Our target is a DUF6314 domain-containing protein from Gammaproteobacteria, and our binder is a nanobody. The site is a surface of beta strands bordered by loops.

The target sequence, possibly one domain of the protein: MSVTERTGAVERPTIVSVLAVLAERLPQIRRLSIEVRSRKACGCTGRGQGEVVVRRASDGAIAFEERGSFELAATGARLPFRNALRWSVHADRIVLAHCRHDTRAGTRLLEFRAAVSQDRTTLHAAAPHQCGSDCYDARLNLVEDGFDLHWRITGPRKDEDLLHRYRSTLED

The starting nanobody: EVQLVESGGGQVETGGSLRLSCQASGSYFGDYPIAWFRQRPGKEREFVATISWGGGETTYGSSVKGRFTISRDNAKSTVYLQMNSLKPEDTAVYYCYAFQVIGHSWGQGTQVTVSS

Predicted starting complex, target first:
Amino acid sequence: MSVTERTGAVERPTIVSVLAVLAERLPQIRRLSIEVRSRKACGCTGRGQGEVVVRRASDGAIAFEERGSFELAATGARLPFRNALRWSVHADRIVLAHCRHDTRAGTRLLEFRAAVSQDRTTLHAAAPHQCGSDCYDARLNLVEDGFDLHWRITGPRKDEDLLHRYRSTLED
Amino acid sequence: EVQLVESGGGQVETGGSLRLSCQASGSYFGDYPIAWFRQRPGKEREFVATISWGGGETTYGSSVKGRFTISRDNAKSTVYLQMNSLKPEDTAVYYCYAFQVIGHSWGQGTQVTVSS
Repeated sequence: MSVTERTGAVERPTIVSVLAVLAERLPQIRRLSIEVRSRKACGCTGRGQGEVVVRRASDGAIAFEERGSFELAATGARLPFRNALRWSVHADRIVLAHCRHDTRAGTRLLEFRAAVSQDRTTLHAAAPHQCGSDCYDARLNLVEDGFDLHWRITGPRKDEDLLHRYRSTLED
Repeated sequence: EVQLVESGGGQVETGGSLRLSCQASGSYFGDYPIAWFRQRPGKEREFVATISWGGGETTYGSSVKGRFTISRDNAKSTVYLQMNSLKPEDTAVYYCYAFQVIGHSWGQGTQVTVSS
């Protein structure tokens, strides 16, 4: 709920945080599109599309079950994908975890907090996620009918930018 | 995050066979489709074969179809590439590849050399 403070006969709205807006949008997501740009010469660059099934976990977290296909630009190869994510909403942060398809527990990836700047549409990861020798950092931008999740992944064999566009509408 | 290690490469004569293995660790292996790619000398990395996470769907590059077979054993977290009727043109470094929605995982590669 977005609430704005006004004088006179109009309603007095409450200031709505970027986290609160994201928390409201997460259950509405239905689609995912992916763009990957790799600065390595391998075939990582490509585009993907998929669907997101959203479920409420028993502990109140919001689970994303993602499925789709990804096309590698260099070869035209089409790879099916699936993924299970869990978003845990707290007053001051939203925690993103990656889950096995058959378990409730996940590996925490990132914790999003509001940007230091006055940008009302952006959340930054509080710290990068380290997995082996690879470093995963991210920021999230609210957009009209969803949000974009921008990943920066670096390591000895990775130099990638990923854009995951999450949207609430299944367009015809 | 899944980590991939290829094995089974080596030298073989034209017409021979090799079986490559890709062992996965880290995340649950059954969540990921797996592919084999190869990089021939002086060439860009090219697609060889892919297999869905359950094993029910496979796809092959045109240059290997009929000679190579991809399979998986999710209980052992392993994907195999059976390579038959090998040709000198199959000489390459072979890479195992897993698509993760958050990044990609490549193995370090295993060399296959086919002598005439």

Every structure and binding outcome here is computed; none has been measured. Numbering runs sequentially along each chain, with no antibody scheme. Mutated positions are always the binder's, while a name like R82 means a target residue unless marked otherwise. Each design is compared with the baseline, the best so far.

## Design 1

We begin with Y to W at position 28, D to N at 31, G to E at 103 and H to V at 104. In CDR1, the tyrosine rests on R100, and the aspartate forms a salt bridge with R82 and a hydrogen bond with H101. In CDR3, the glycine has no steady partner, and the histidine meets C44, K158 and E160.

Together they are predicted to impair binding severely. No reliable pose emerges, so contacts cannot tell us why.

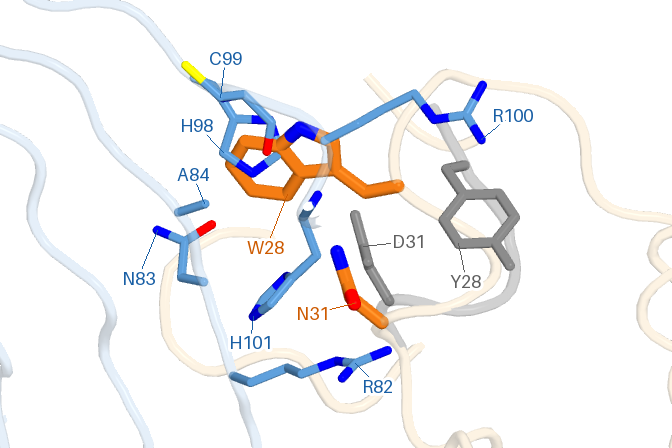
Y to W at 28 and D to N at 31, laid onto the baseline pose near R82 and R100, with old side chains gray, new ones orange and target residues blue. In every panel, a dashed line is a polar contact in that particular model; the description keeps to bonds found in a majority of the models.

## Design 2

Next come D to R at position 31, Y to W at 97, I to L at 102 and H to Y at 104. Besides the aspartate and histidine we just met, this replaces a tyrosine grazing C44 and L79 and an isoleucine against Y136 and W151.

The set is predicted to impair binding. CDR3 keeps its packing, but the arginine only brushes R82, plausibly because like charges repel.

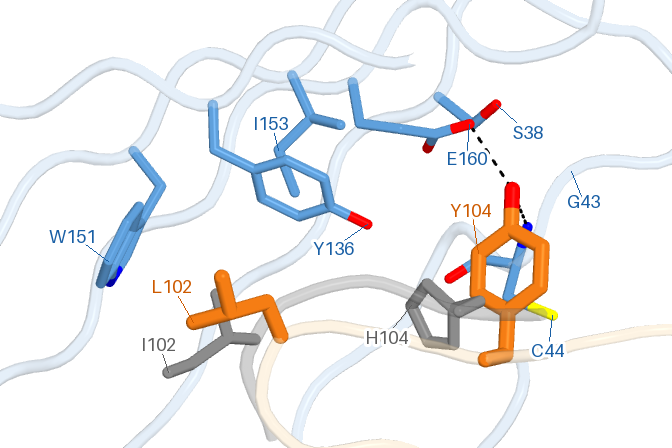
I to L at 102 and H to Y at 104, with C44, Y136, W151 and E160.

## Design 3

Now take D to A at position 31 alone, replacing the partner of R82 and H101.

We see a predicted impairment of binding. The salt bridge goes, binder G30 loses its bond to R82, and binder W53 leaves P80 and F81. The aspartate seems to steady this edge in a way alanine cannot.

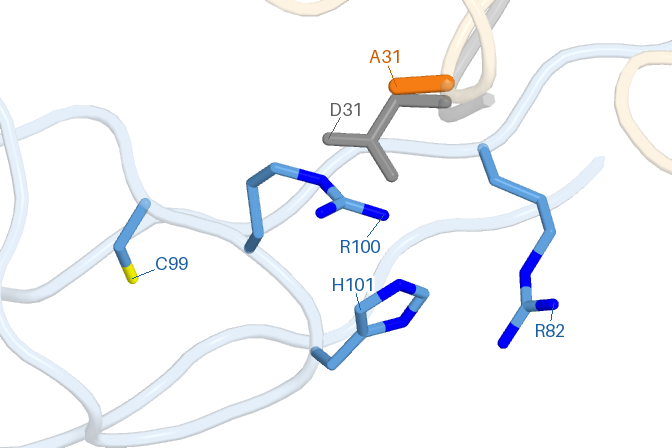
D to A at 31, beside R82 and H101.

## Design 4

Here the mutation is I to F at position 102, where isoleucine touches Y136 and W151.

This is predicted to improve binding, and it becomes the baseline. Phenylalanine keeps both partners and adds L85, H98, L109 and H164. The larger ring probably fills a mostly hydrophobic pocket that isoleucine left partly empty.

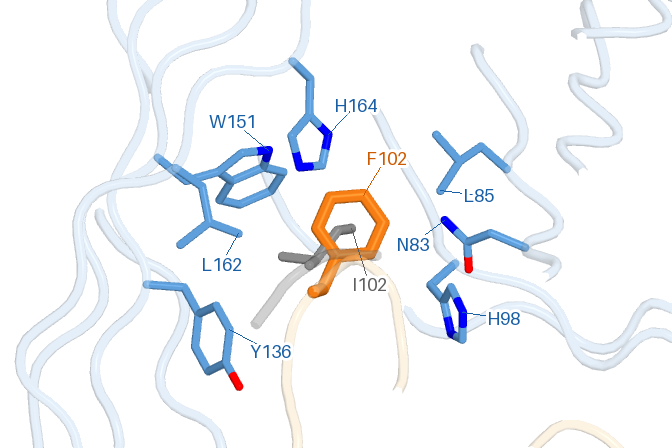
I to F at 102, among L85, H98, Y136, W151 and H164.

## Design 5

This design combines D to N at position 31, Y to V at 97, V to F at 101 and F to Y at 102. The aspartate pairs with R82, the tyrosine lies on L79, the valine sits among I34, F81, N83 and H164, and the phenylalanine occupies its pocket.

Binding is predicted to be greatly impaired, with no dependable pose. Crowding at 101 and 102 is one possible cause, and the lost charge another.

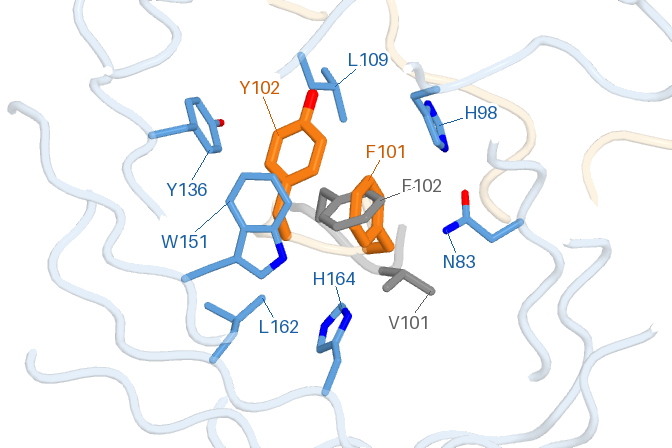
V to F at 101 and F to Y at 102, near N83, W151 and H164.

## Design 6

Consider Y to F at position 28, Y to D at 97 and F to I at 99. The old rings touch, respectively, R100 and D102; L79; and F70, L79 and F81.

The combination is predicted to impair binding sharply, and the placement becomes uncertain. A carboxylate beside hydrophobic L79 could be costly, though nothing isolates it.

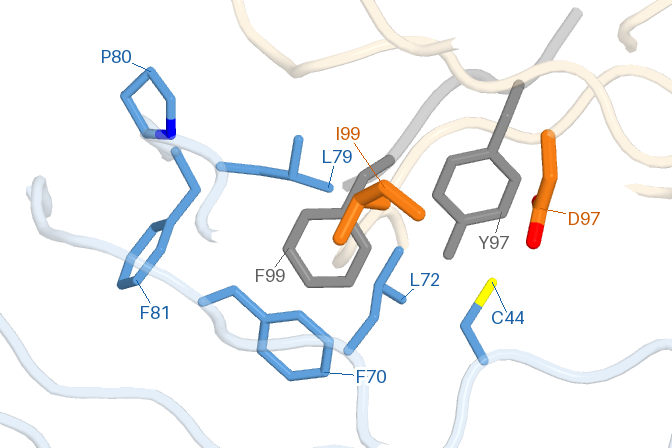
F to I at 99 and Y to D at 97, by F70, L79 and F81.

## Design 7

We have F to L at position 99, Q to A at 100 and F to I at 102. The first ring lies on F70, L79 and F81, the glutamine skims R82, N83 and H98, and the second ring sits in the W151 pocket.

These mutations are predicted to impair binding. Leucine keeps the same partners, but isoleucine reaches only Y136 and W151. Reversing design 4 likely contributes.

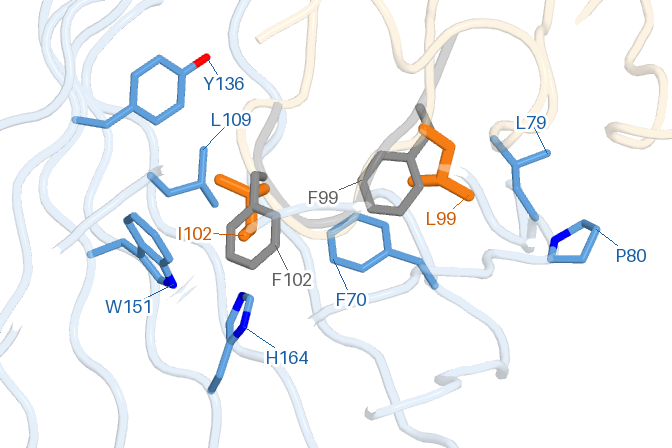
F to I at 102 and F to L at 99, with F70, L79, Y136 and W151.

## Design 8

Now come D to I at position 31, F to L at 99 and H to W at 104. The old partners include R82 for aspartate, F81 for phenylalanine, and C44 and E160 for histidine.

The prediction is heavily impaired binding, without a trustworthy pose. Removing polar contacts from two loops at once may be responsible.

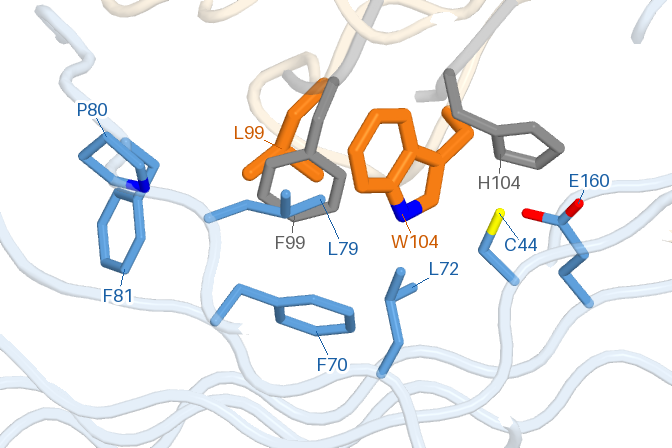
H to W at 104 and F to L at 99, near C44, F81 and E160.

## Design 9

What about G to F at position 30, whose backbone hydrogen-bonds to R82?

It is predicted to impair binding. The bond survives, but the ring finds no partner, and binder V101 loses H164. Perhaps the loop needs glycine's flexibility.

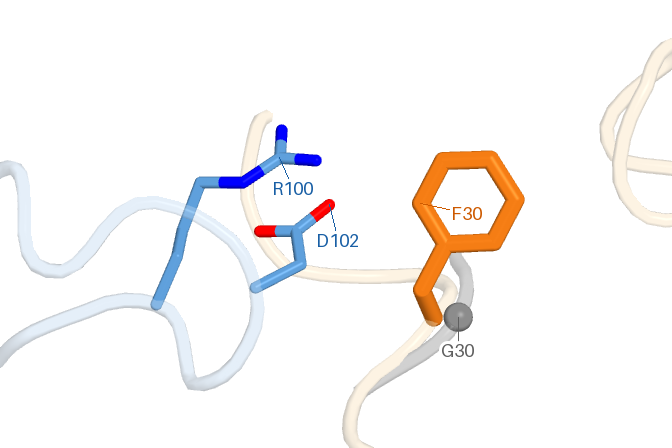
G to F at 30, beside R100 and D102.

## Design 10

Here we see Y to T at position 28, F to I at 102 and H to Y at 104. The outgoing residues contact R100 and D102, the W151 pocket, and C44, K158 and E160, respectively.

Predicted binding is impaired. The new tyrosine still bonds to E160, but threonine hardly reaches R100, and isoleucine again appears to underfill the pocket.

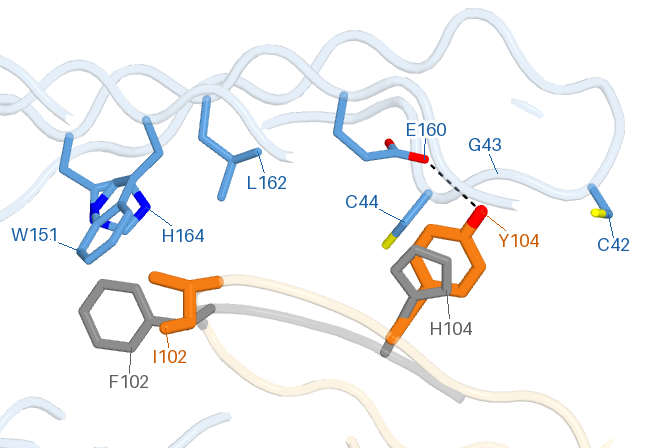
F to I at 102 and H to Y at 104, with C44, W151 and E160.

## Design 11

Take W to D at position 53, F to M at 99, Q to Y at 100 and H to V at 104. The CDR2 tryptophan covers R67, P80, F81 and R82. The phenylalanine lies on the F81 patch, the glutamine skims N83, and the histidine bonds to E160.

This group is predicted to impair binding. The pose shifts, and the new aspartate pairs with R82 while binder D31 loses that bridge. Valine keeps only C44. The design seems to give up packing merely to relocate a salt bridge.

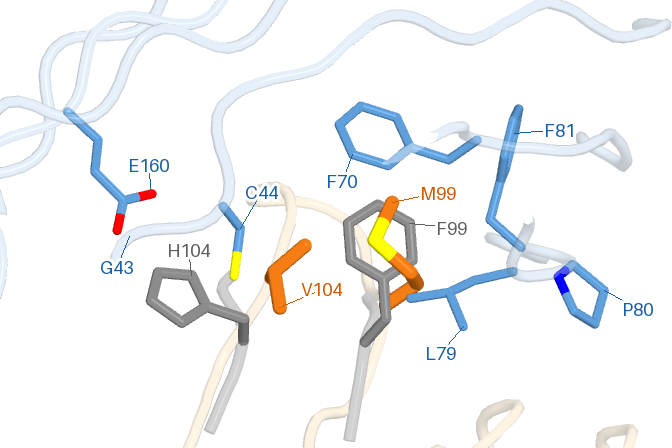
F to M at 99 and H to V at 104, near C44, L79, F81 and E160.

## Design 12

Next are D to F at position 31, P to N at 33 and Q to T at 100. The aspartate holds R82 and H101, the proline rests on P80, and the glutamine grazes R82, N83 and H98.

The trio is predicted to improve binding, and all three join the baseline. Phenylalanine lies against H98, C99 and R100, asparagine touches F81 and bonds to the R82 backbone, and threonine meets H98. Apparently the salt bridge is dispensable when other contacts replace it, though we cannot credit any one mutation.

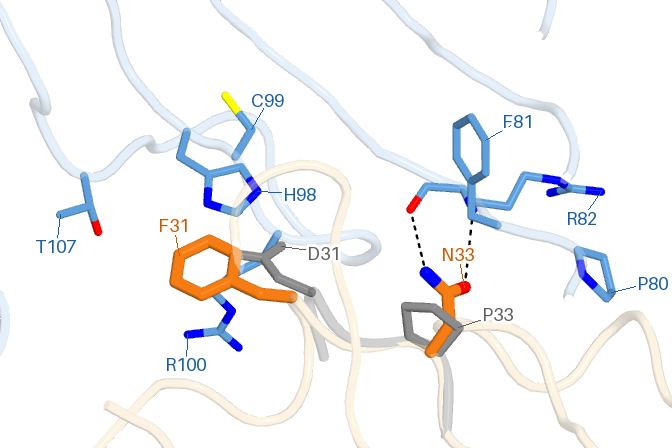
D to F at 31 and P to N at 33, near F81, R82 and H98, with the old binder laid onto the new pose.

## Design 13

We turn to G to W at position 103, where glycine has no lasting contact.

The mutation is predicted to impair binding. Tryptophan gains H98 and a hydrogen bond to Y136, but binder Y28 leaves R100 and binder W106 leaves L72. Its bulk may disturb the wider fit.

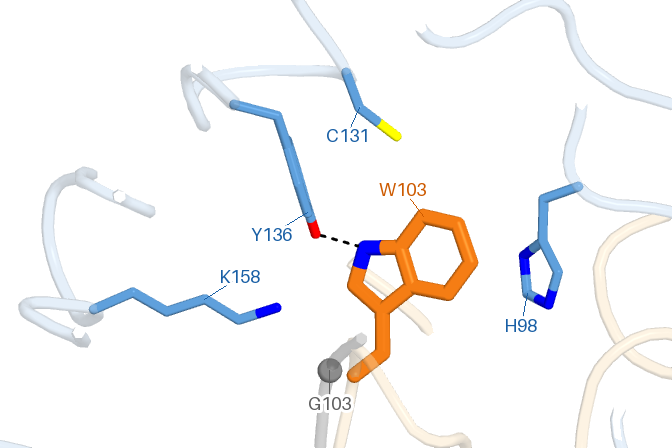
G to W at 103, with H98, Y136 and K158.

## Design 14

This design has S to V at position 52, W to Y at 53, G to S at 103 and H to F at 104. The serine brushes R82, and the tryptophan spans R82 to A84, R100 and H101. The glycine is unengaged, while the histidine touches G43 and C44 and bonds to K158 and E160.

Binding is predicted to improve, so all four carry forward. Valine covers P80 to R82, and tyrosine bonds to the backbone of C99, R100 and H101. Serine bonds to Y136 and K158, and phenylalanine rests on V36 and C44. Well-placed hydroxyls and added packing may share the credit.

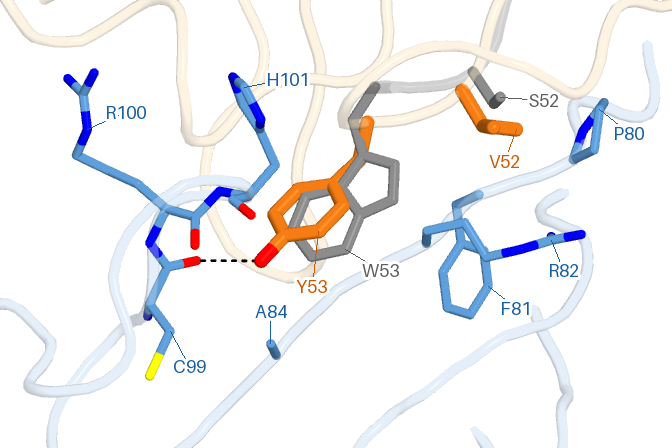
W to Y at 53 and S to V at 52, by P80, R82, R100 and H101.

## Design 15

Now we have Y to D at position 28, F to H at 31, T to N at 100 and F to W at 102. The old residues touch, in order, C131, the H98 to R100 stretch, H98, and the W151 pocket.

Together they are predicted to impair binding. Aspartate gains a salt bridge with R100 and tryptophan reaches more pocket residues, but asparagine only skims H98 and binder F99 loses F81. The contacts offer no clear explanation.

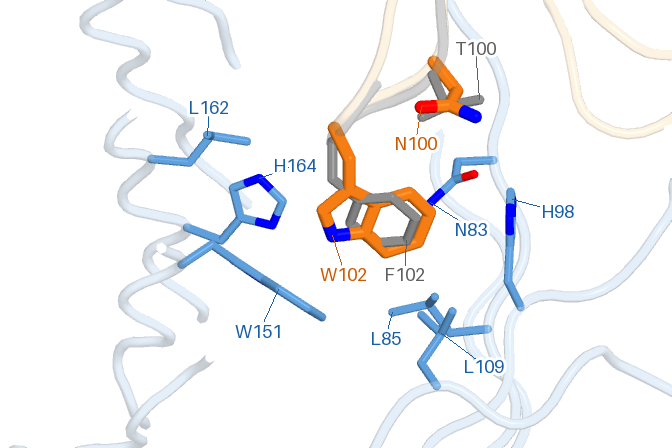
F to W at 102 and T to N at 100, among N83, H98 and W151.

## Design 16

We revisit G to F at position 30, whose backbone now bonds to that of H101.

Again the mutation is predicted to impair binding. The ring reaches R100, but the backbone bond disappears, which also suggests that glycine suits this loop's shape.

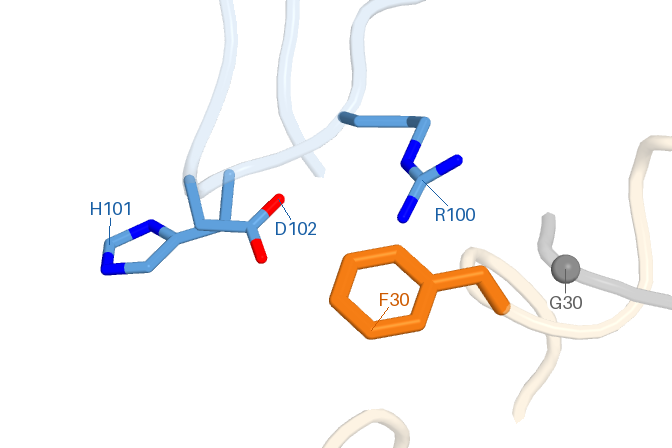
G to F at 30, near R100, H101 and D102.

## Design 17

Consider G to P at position 30, F to W at 31 and Y to I at 97. The glycine bonds to H101, the phenylalanine covers H98 to R100, and the tyrosine lies on L72 and L79.

This is predicted to impair binding greatly. Proline and isoleucine make no steady contact, and tryptophan retains only H98. A stiffened CDR1 and lost hydrophobic packing could both contribute.

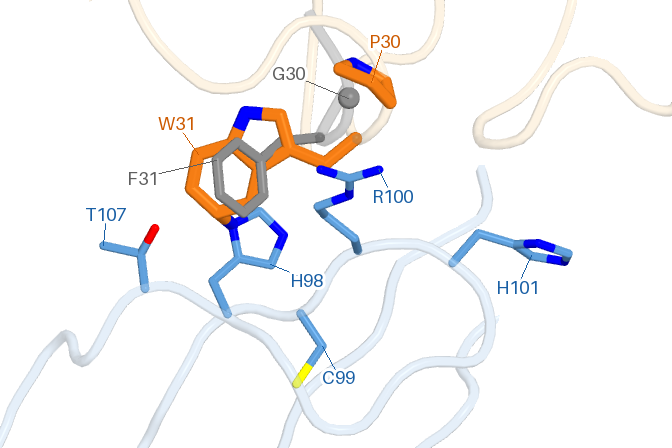
F to W at 31 and G to P at 30, beside H98, R100 and H101.

## What the target wants

The best overall is design 14, which includes the mutations of designs 4 and 12 and is predicted to bind far better than the start.

Its sequence: EVQLVESGGGQVETGGSLRLSCQASGSYFGFYNIAWFRQRPGKEREFVATIVYGGGETTYGSSVKGRFTISRDNAKSTVYLQMNSLKPEDTAVYYCYAFTVFSFSWGQGTQVTVSS

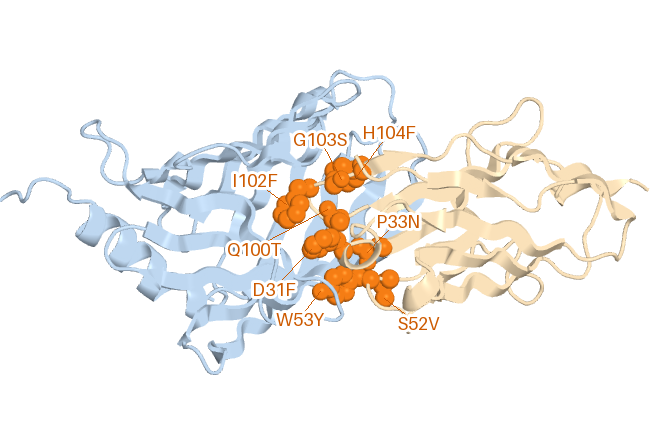
The whole final complex, with the target pale blue, the binder pale orange and side chains that differ from the start as orange spheres.

The predictions favor a hydrophobic CDR3 core. Binder F102 in the W151 pocket has the clearest support, while binder Y97, F99 and V101 cover the patch around L79 and F81.

Around that core, they favor two sets of binder residues, each supported only as a group. In one, F31 and T100 pack against the target's H98 while N33 bonds to its backbone. In the other, V52 and F104 supply nonpolar packing while Y53 and S103 supply hydrogen bonds.

They favor keeping glycine at 30, and avoiding tryptophan's bulk at 103, a smaller side chain at 102, or removal of the aspartate at 31 without replacement contacts. Extra contacts in one place do not ensure better predicted binding if the fit suffers elsewhere.